The target is a thioesterase from Gammaproteobacteria, shown here as a sequence that may be one domain of it: MENLLQDFPVVTEIPVAWGEMDALQHVNNVVYFRYFETARIDYFRHIQLMEDIAITQIGPVLSETQCRYKIPVTFPDTLLVGSRVSDVQADRFSMEYQVVSKKLGKVTTTGSATVVMFDFKNGTKAKLSERILDAIQTLQDLPS
The binder is a nanobody, and its starting sequence is: EVQLVESGGGLVQAGGSLRLSCVASGITDGLKLMAWYRQPPGNERDWVATIDLEHTYYADSVKGRFTVSRDNAKNTLYLQMNSLEPEDTATYYCWDILDDIWGQGTLVTVSS

The predicted pose of the binder on its target:
């Protein structure tokens, strides 16, 4: 496997399901956003964000998402979805996704999201905690 | 510039239902990260619900009774309120979280 995901600290393995095919026998375009969500949650688990949410009630909401389709994906296949954080601000950050097909050995899809921190107890935007900022930096600095 | 106008408020008996609408103008990219707040008489605003691009989130006091939704073809945010209780009496506001823009509110009164 080439280093197609060398710049991505978290790589999530996702098997393509038969039921994800559309009438044209390719993964339906909307399904890729679910793949991105799966990768996003996997990233959050690596920085233990889910544990923080359970205590503080401060967690991520999604304000923007994009997907660029380069090569159609077909069943059977297994996807490697790389995720990373960029553009960190006081109350938000961007996520970037890169999808590699094991079958094709190529990048098939890229995507991005803007994640805003929200206080669900008070219903307001919230700042990223120092712990989460440090966890993101540590994870992004790890050798792959 | 974005403007938000709520409607659909009114008087309803306890146990009843109402659907609130929030129509946005000046939106270029559709509704993305939106919330409903309410202000009971003589009290501060309370968060009700938030909708982002993929999920909805609710205050504990309204879970299972209220549903937030969005129709981007109409640039409209909705709040379906079921099983209304007198404590739901409030002015309801929609809020564009990213732009920090609020509507003027619509009054909901729930009688016993």
């Amino acid at each position: 496997m080439e280093n197609l995901l060398q710049d991505f600290p978290v790589v999530t393995e996702i098997p393509v399901a038969w039921g994800e095919m559309d009438a044209l026998q390719h993964v339906n375009n909307v399904v890729y956003f679910r793949y991105f969500e799966t990768a996003r949650i996997d990233y959050f688990r690596h920085i233990q964000l889910m544990e923080d949410i359970a205590i503080t009630q401060i967690g991520p909401v999604l304000s923007e998402t994009q997907c660029r389709y380069k090569i159609p994906v077909t069943f059977p296949d297994t996807l490697l979805v790389g995720s990373r954080v960029s553009d960190v601000q006081a109350d938000r950050f961007s996520m970037e996704y890169q999808v590699v097909s094991k079958k094709l050995g190529k990048v098939t899809t890229t995507g991005s999201a803007t994640v805003v921190m929200f206080d669900f107890k008070n219903g307001t935007k919230a700042k990223l905690s120092e712990r989460i900022l440090d966890a993101i930096q540590t994870l992004q600095d790890l050798p792959s | 510039e974005v403007q938000l106008v709520e409607s659909g408020g009114g008087l309803v008996q306890a146990g009843g239902s109402l659907r609130l609408s929030c129509v946005a103008s000046g939106i270029t990219d559709g509704l993305k990260l939106m919330a409903w707040y309410r202000q009971p008489p003589g009290n501060e605003r309370d968060w009700v619900a938030t909708i982002d691009l993929e999920h909805t989130y609710y205050a504990d006091s309204v879970k299972g009774r209220f549903t937030v939704s969005r129709d981007n073809a109409k640039n409209t945010l909705y709040l379906q309120m079921n099983s209304l209780e007198p404590e739901d009496t409030a002015t309801y506001y929609c809020w564009d979280i990213l732009d920090d823009i609020w509507g003027q509110g619509t009054l909901v009164t729930v009688s016993s």
Everything reported here about structure and binding is a computed prediction, and none of it comes from measurement.

The first variant carries two substitutions, L33I in CDR1 and H55E in CDR2, with residues numbered sequentially along each chain shown. In the starting design, the binder's L33 packs against the target's V61, S63 and V116, while the binder's H55 hydrogen-bonds to the target's E37. With L33I and H55E, this binder is predicted to grip the target far worse. The starting design stays the running best. Neither new side chain can be placed with confidence in the model, so there are no new contacts to read. One likely contributor is charge: H55E sets an acid where the histidine met the acidic E37, and like charges repel. The share owed to L33I can't be separated out.

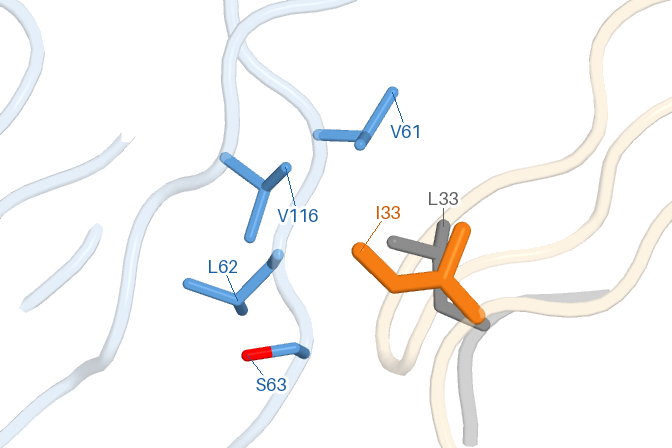
L33I on the binder, with the old side chain in gray, the new one in orange and the target's V61, L62, S63 and V116 in blue. Each close-up shows one of several predicted models, with close polar atoms joined by dashes; the discussion ignores those that don't recur across predictions.

The next variant pairs L33F in CDR1 with D52S in CDR2. L33 fills the same greasy spot as before, against the target's V61, S63 and V116. D52 packs on the target's V61 and L62, and its side chain hydrogen-bonds to the backbone of L62. Provided L33F and D52S are present, the binder's hold on the target is predicted to loosen by a wide margin. Neither substitution is carried forward. The model offers no trustworthy position for F33 or S52. Phenylalanine is bulkier than leucine and serine is smaller than aspartate and uncharged, so either change could upset the fit, and the pair doesn't show which one matters more.

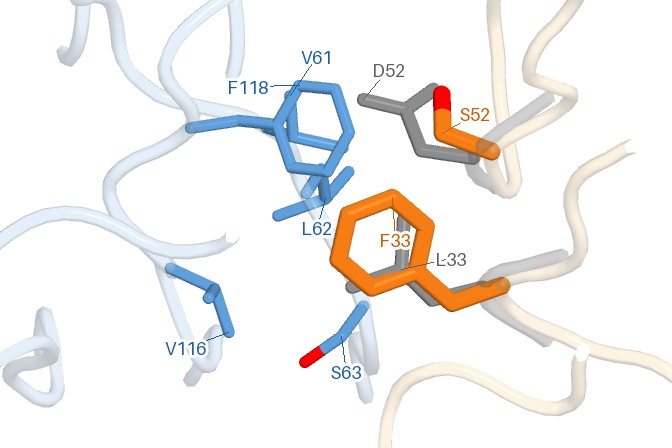
L33F and D52S on the binder, drawn with the target's V61, L62, S63, V116 and F118.

Here D52N in CDR2 is combined with L98K in CDR3. D52 makes the contacts just described, and the binder's L98 packs on the target's S63. D52N plus L98K / the target: unfavorable, as computed. The running best is still the starting design. N52 keeps the hydrogen bond to the backbone of L62 but no longer packs on V61. K98 gains a salt bridge with the target's E64 and a backbone hydrogen bond to R92, while the neighboring L53 loses its backbone-to-backbone hydrogen bond with L62. A new salt bridge is evidently no guarantee of a better prediction. A plausible drawback is that K98 brings a positive charge close to R92, which is positive too.

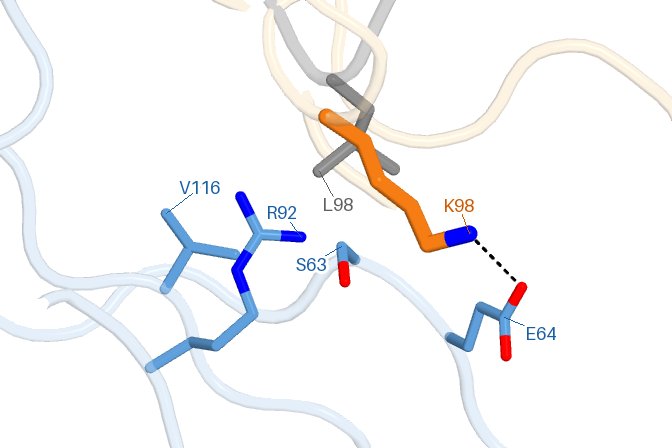
L98K on the binder, drawn with the target's S63, E64, R92 and V116.

This variant has one substitution, Y57R, late in CDR2. The binder's Y57 lies against the target's V61 and F120, one aliphatic and one aromatic. Binding to the target is what is examined for the Y57R variant, and the computed result is a large loss relative to the running best. The tyrosine stays. R57 has no reliable placement in the model. The likely reason is that a charged, non-aromatic side chain is a poor replacement for a ring resting on two hydrophobic residues.

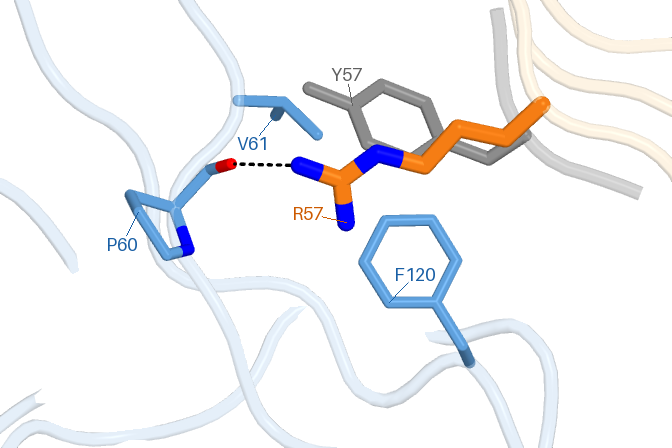
Y57R on the binder, drawn with the target's P60, V61 and F120.

D52Y returns to position 52, this time with nothing else changed. The aspartate it replaces packs on V61 and L62 of the target and hydrogen-bonds to the backbone of L62. What D52Y does, basically, is reduce predicted binding, and by a lot. D52 is kept. Y52 packs on the target's V61, F118 and F120, but the whole binder shifts in the model. K32 trades its salt bridge with E64 for a hydrogen bond to the backbone of L62, and L33 leaves V61 and S63 for F118. The likely trouble is size: a large ring finds hydrophobic partners only in a rearranged interface.

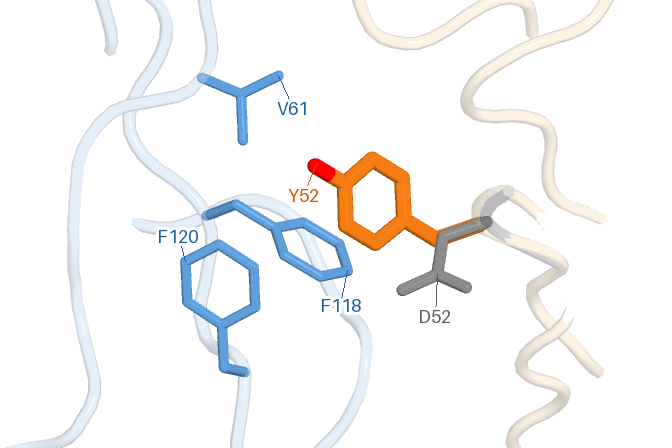
D52Y on the binder, with the old binder laid onto the new pose and the target's V61, F118 and F120 drawn.

L98P is a single substitution in CDR3. The leucine packs on the target's S63, a small polar residue. L98P is expected to improve binding. The substitution is carried forward, so the running best is now the starting design with P98. The new side chain makes only slight contact with the target's S63, R92 and K125, so the contacts don't explain the gain.

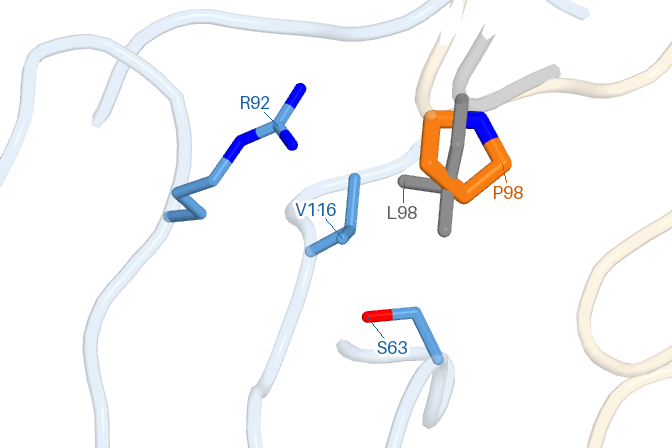
L98P on the binder, drawn with the target's S63, R92 and V116.

In the P98 background, Y57M replaces the CDR2 tyrosine that packs on the target's V61 and F120. With Y57M, this binder is predicted to grip the target far worse. Y57 remains in the running best. M57 still packs on both V61 and F120, so the listed contacts alone would suggest no change. What has gone is the aromatic ring and its hydroxyl. Together with Y57R, this suggests that the ring itself matters beside F120, and that a hydrophobic side chain of another kind isn't enough.

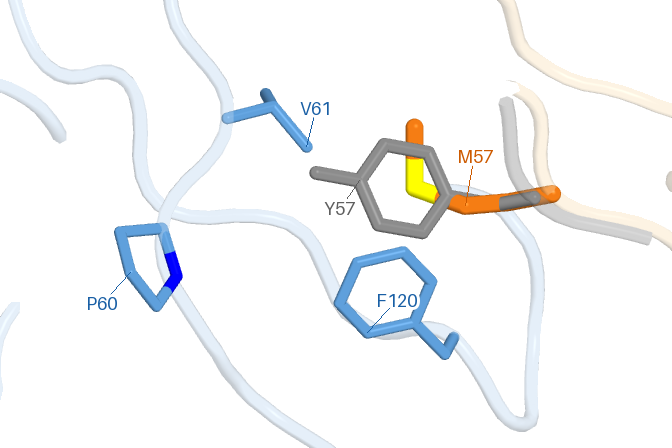
Y57M on the binder, drawn with the target's P60, V61 and F120.

D52L puts a leucine at position 52 of CDR2. The aspartate there still packs on the target's V61 and L62 and hydrogen-bonds to the backbone of L62. Provided D52L is present, the binder's hold on the target is predicted to loosen greatly. D52 stays in place. L52 can't be located confidently in the model. Leucine is hydrophobic, which might seem to suit V61 and L62, but its side chain can't form the hydrogen bond to the backbone of L62, and that is the likely cost.

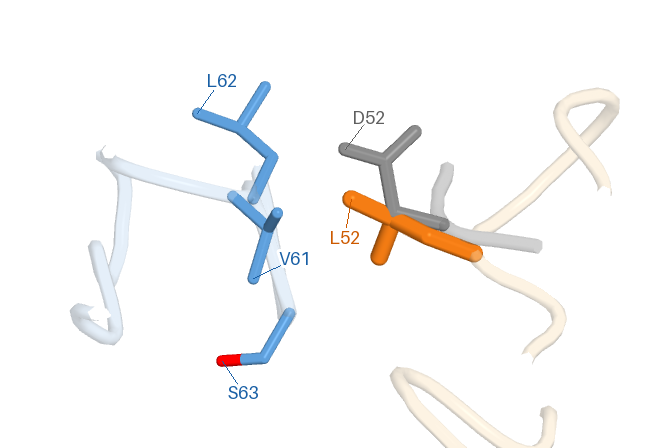
D52L on the binder, drawn with the target's V61, L62 and S63.

L53M changes the next residue along CDR2. The binder's L53 packs along a stretch of target strand: L62, S63, E64 and T65. L53M / the target: favorable, as predicted. M53 joins P98 in the running best. It packs on the same four residues and also makes a backbone-to-backbone hydrogen bond with L62, while the nearby T50 loses its packing on F118. Methionine is hydrophobic like leucine but longer and more flexible, which may let it settle better along the strand, though the contacts show only a small difference.

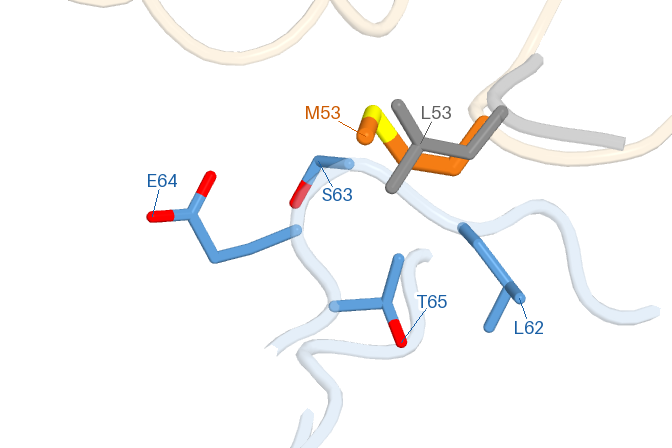
L53M on the binder, drawn with the target's L62, S63, E64 and T65.

Two substitutions come together here: T50L in CDR2 and P98E in CDR3. T50 only grazes the target's F118, and P98 offers a backbone hydrogen bond to R92. Binding to the target is what is examined for the T50L and P98E variant, and the predicted result is a gain over the running best. Both are carried forward, so the running best now has L50, M53 and E98. L50 packs on the target's V61 and F118. E98 packs on S63 and forms a salt bridge with R92. Elsewhere, W47 gains a hydrogen bond to the backbone of F120 but gives up its packing on F118. A greasy side chain against V61 and F118, and an acid facing a basic arginine, are both sensible matches, but this pair alone can't divide the credit.

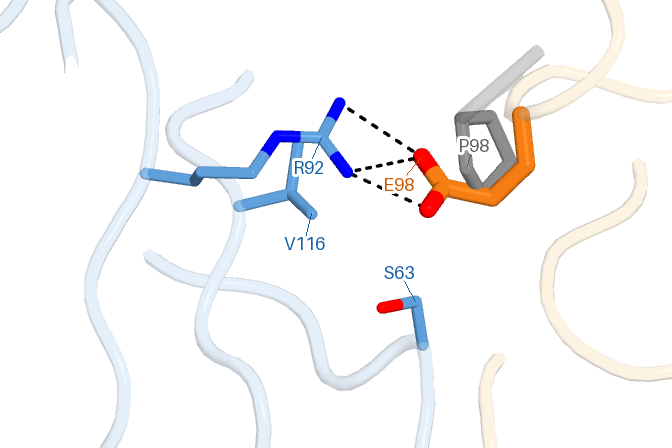
P98E on the binder, drawn with the target's S63, R92 and V116.

This variant joins E54Y in CDR2 to W95M in CDR3. E54 has mixed surroundings: it forms a salt bridge with the target's R40 and packs on L62, but sits close to the like-charged E37. W95 packs on F118. What E54Y and W95M do together, basically, is leave predicted binding about as it was. Neither is adopted. Y54 packs on the target's F33, L62 and T65 and hydrogen-bonds to T65, while M95 settles against nothing in particular. The new contacts of Y54 may make up for the lost salt bridge and the lost tryptophan packing, but the two effects aren't separated.

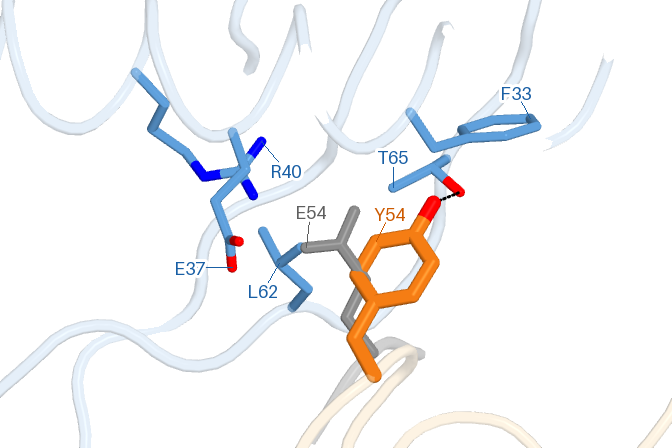
E54Y on the binder, drawn with the target's F33, E37, R40, L62 and T65.

E98L tests the CDR3 glutamate by itself. E98 packs on the target's S63 and forms a salt bridge with R92. E98L is expected to leave binding about as is. The running best keeps E98. L98 still packs on S63, but the salt bridge is gone. That the prediction hardly moves suggests this salt bridge adds little, perhaps because such charges are also well satisfied by water.

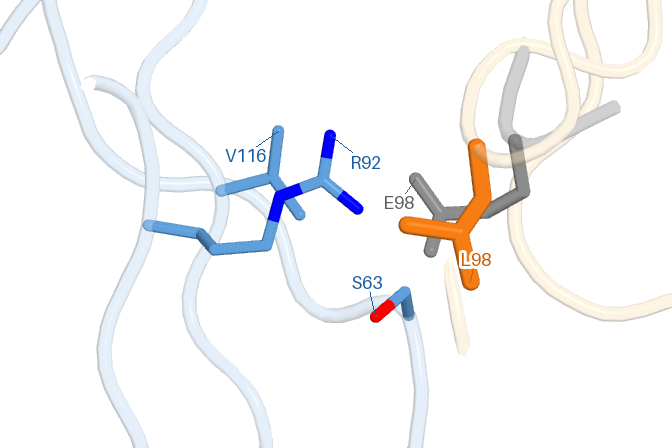
E98L on the binder, drawn with the target's S63, R92 and V116.

I97V trims the neighboring CDR3 residue. I97 packs on the target's K125 and makes a backbone hydrogen bond to it. With I97V, this binder is predicted to grip the target about the same. I97 is retained. V97 keeps both the packing and the backbone hydrogen bond, although E98 no longer packs on S63. Valine is only slightly smaller than isoleucine and equally hydrophobic, which probably explains the small effect.

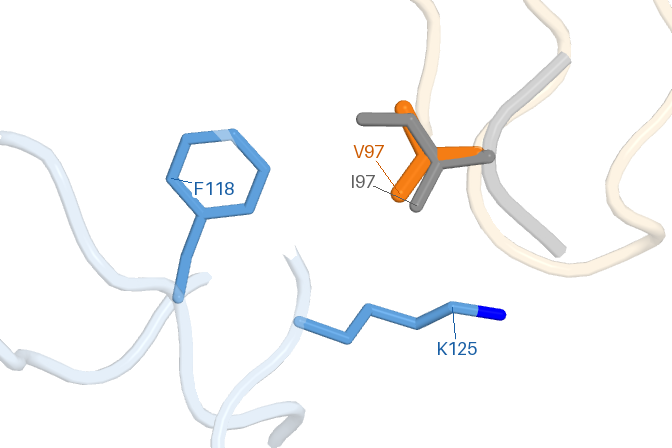
I97V on the binder, drawn with the target's F118 and K125.

L50P changes position 50 of CDR2, where the leucine packs on the target's V61 and F118. Provided L50P is present, the binder's hold on the target is predicted to loosen severely. L50 stays. P50 still packs on F118 but loses V61, while I97 picks up packing on F118. Proline is smaller than leucine and probably can't cover both hydrophobic residues.

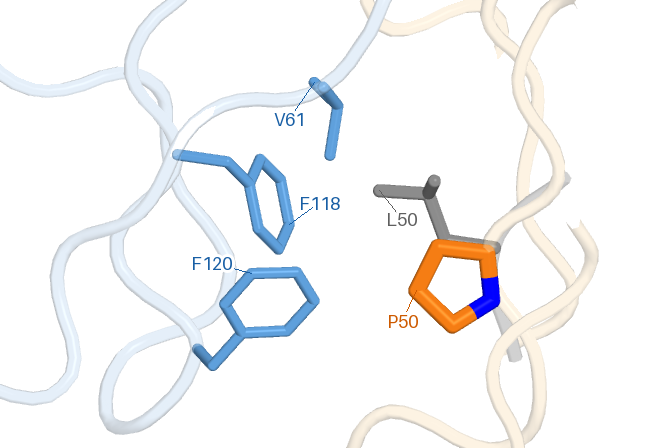
L50P on the binder, drawn with the target's V61, F118 and F120.

Y57M comes up again, now in a binder that also has L50, M53 and E98. The tyrosine still packs on the target's V61 and F120. Y57M / the target: unfavorable, as computed. Y57 is kept. M57 again touches both V61 and F120, and again the likely loss is the aromatic ring. The drop is plain here, where it was large in the earlier background.

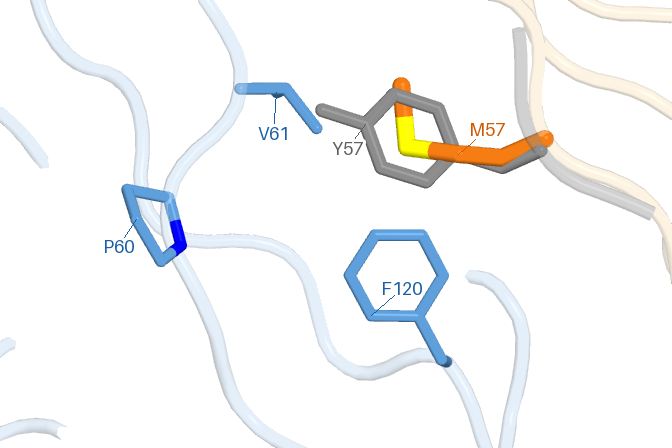
Y57M on the binder carrying L50, M53 and E98, drawn with the target's P60, V61 and F120.

M53L and E98L are made together, in CDR2 and CDR3. M53 packs on the target's L62, S63, E64 and T65 and pairs with the backbone of L62, while E98 packs on S63 and bridges to R92. Binding to the target is what is examined for the M53L and E98L variant, and the predicted result is a loss relative to the running best. Neither substitution is taken up. L53 keeps every contact M53 had, and L98 keeps S63 without the salt bridge. Since E98L alone changes little, the drop points toward M53L, in line with the gain predicted for L53M, though the contacts don't show why.

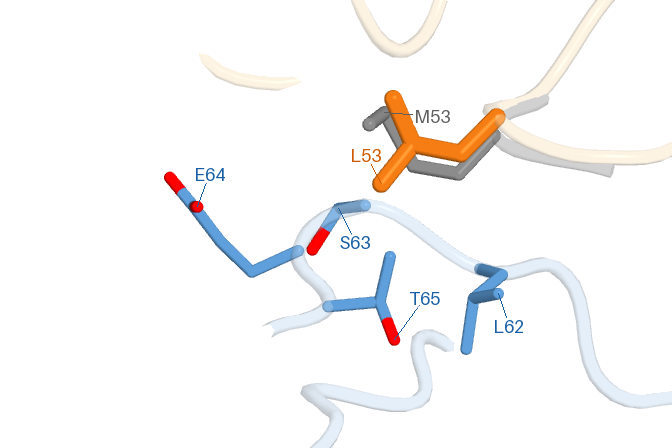
M53L on the binder, drawn with the target's L62, S63, E64 and T65.

The overall best is therefore the starting design with T50L, L53M and L98E, and it is predicted to bind far better than the start. Its sequence is: EVQLVESGGGLVQAGGSLRLSCVASGITDGLKLMAWYRQPPGNERDWVALIDMEHTYYADSVKGRFTVSRDNAKNTLYLQMNSLEPEDTATYYCWDIEDDIWGQGTLVTVSS

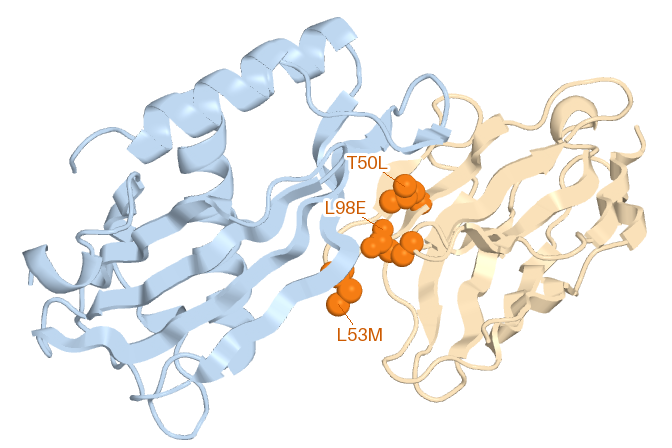
The whole complex, with the target in pale blue, the binder in pale orange and the side chains that differ from the start, at positions 50, 53 and 98, as orange spheres.

What this target wants, as far as the predictions go, is a mostly hydrophobic CDR2 with one well-placed acid. Position 52 favors aspartate, whose side chain reaches the backbone of L62; tyrosine and leucine are each predicted to cost a great deal, and asparagine and serine appear only in losing pairs. Position 57 favors tyrosine against V61 and F120, and neither arginine nor methionine replaces it. Position 50 favors leucine, which covers V61 and F118, over proline; its edge over threonine was seen only alongside P98E. Position 53 favors methionine, modestly, over leucine along L62 to T65. In CDR3, position 98 is forgiving: proline improves on leucine in the starting background, glutamate and leucine come out about even later, and lysine appears only in a losing pair. Position 97 accepts isoleucine or valine. Leucine at 33 and histidine at 55 are best left alone, since the changes there came only in pairs predicted to do far worse. The predictions advise against swapping the aromatic ring near F120, losing the hydrogen bond to L62, or counting on a new salt bridge to make up for a poorer fit.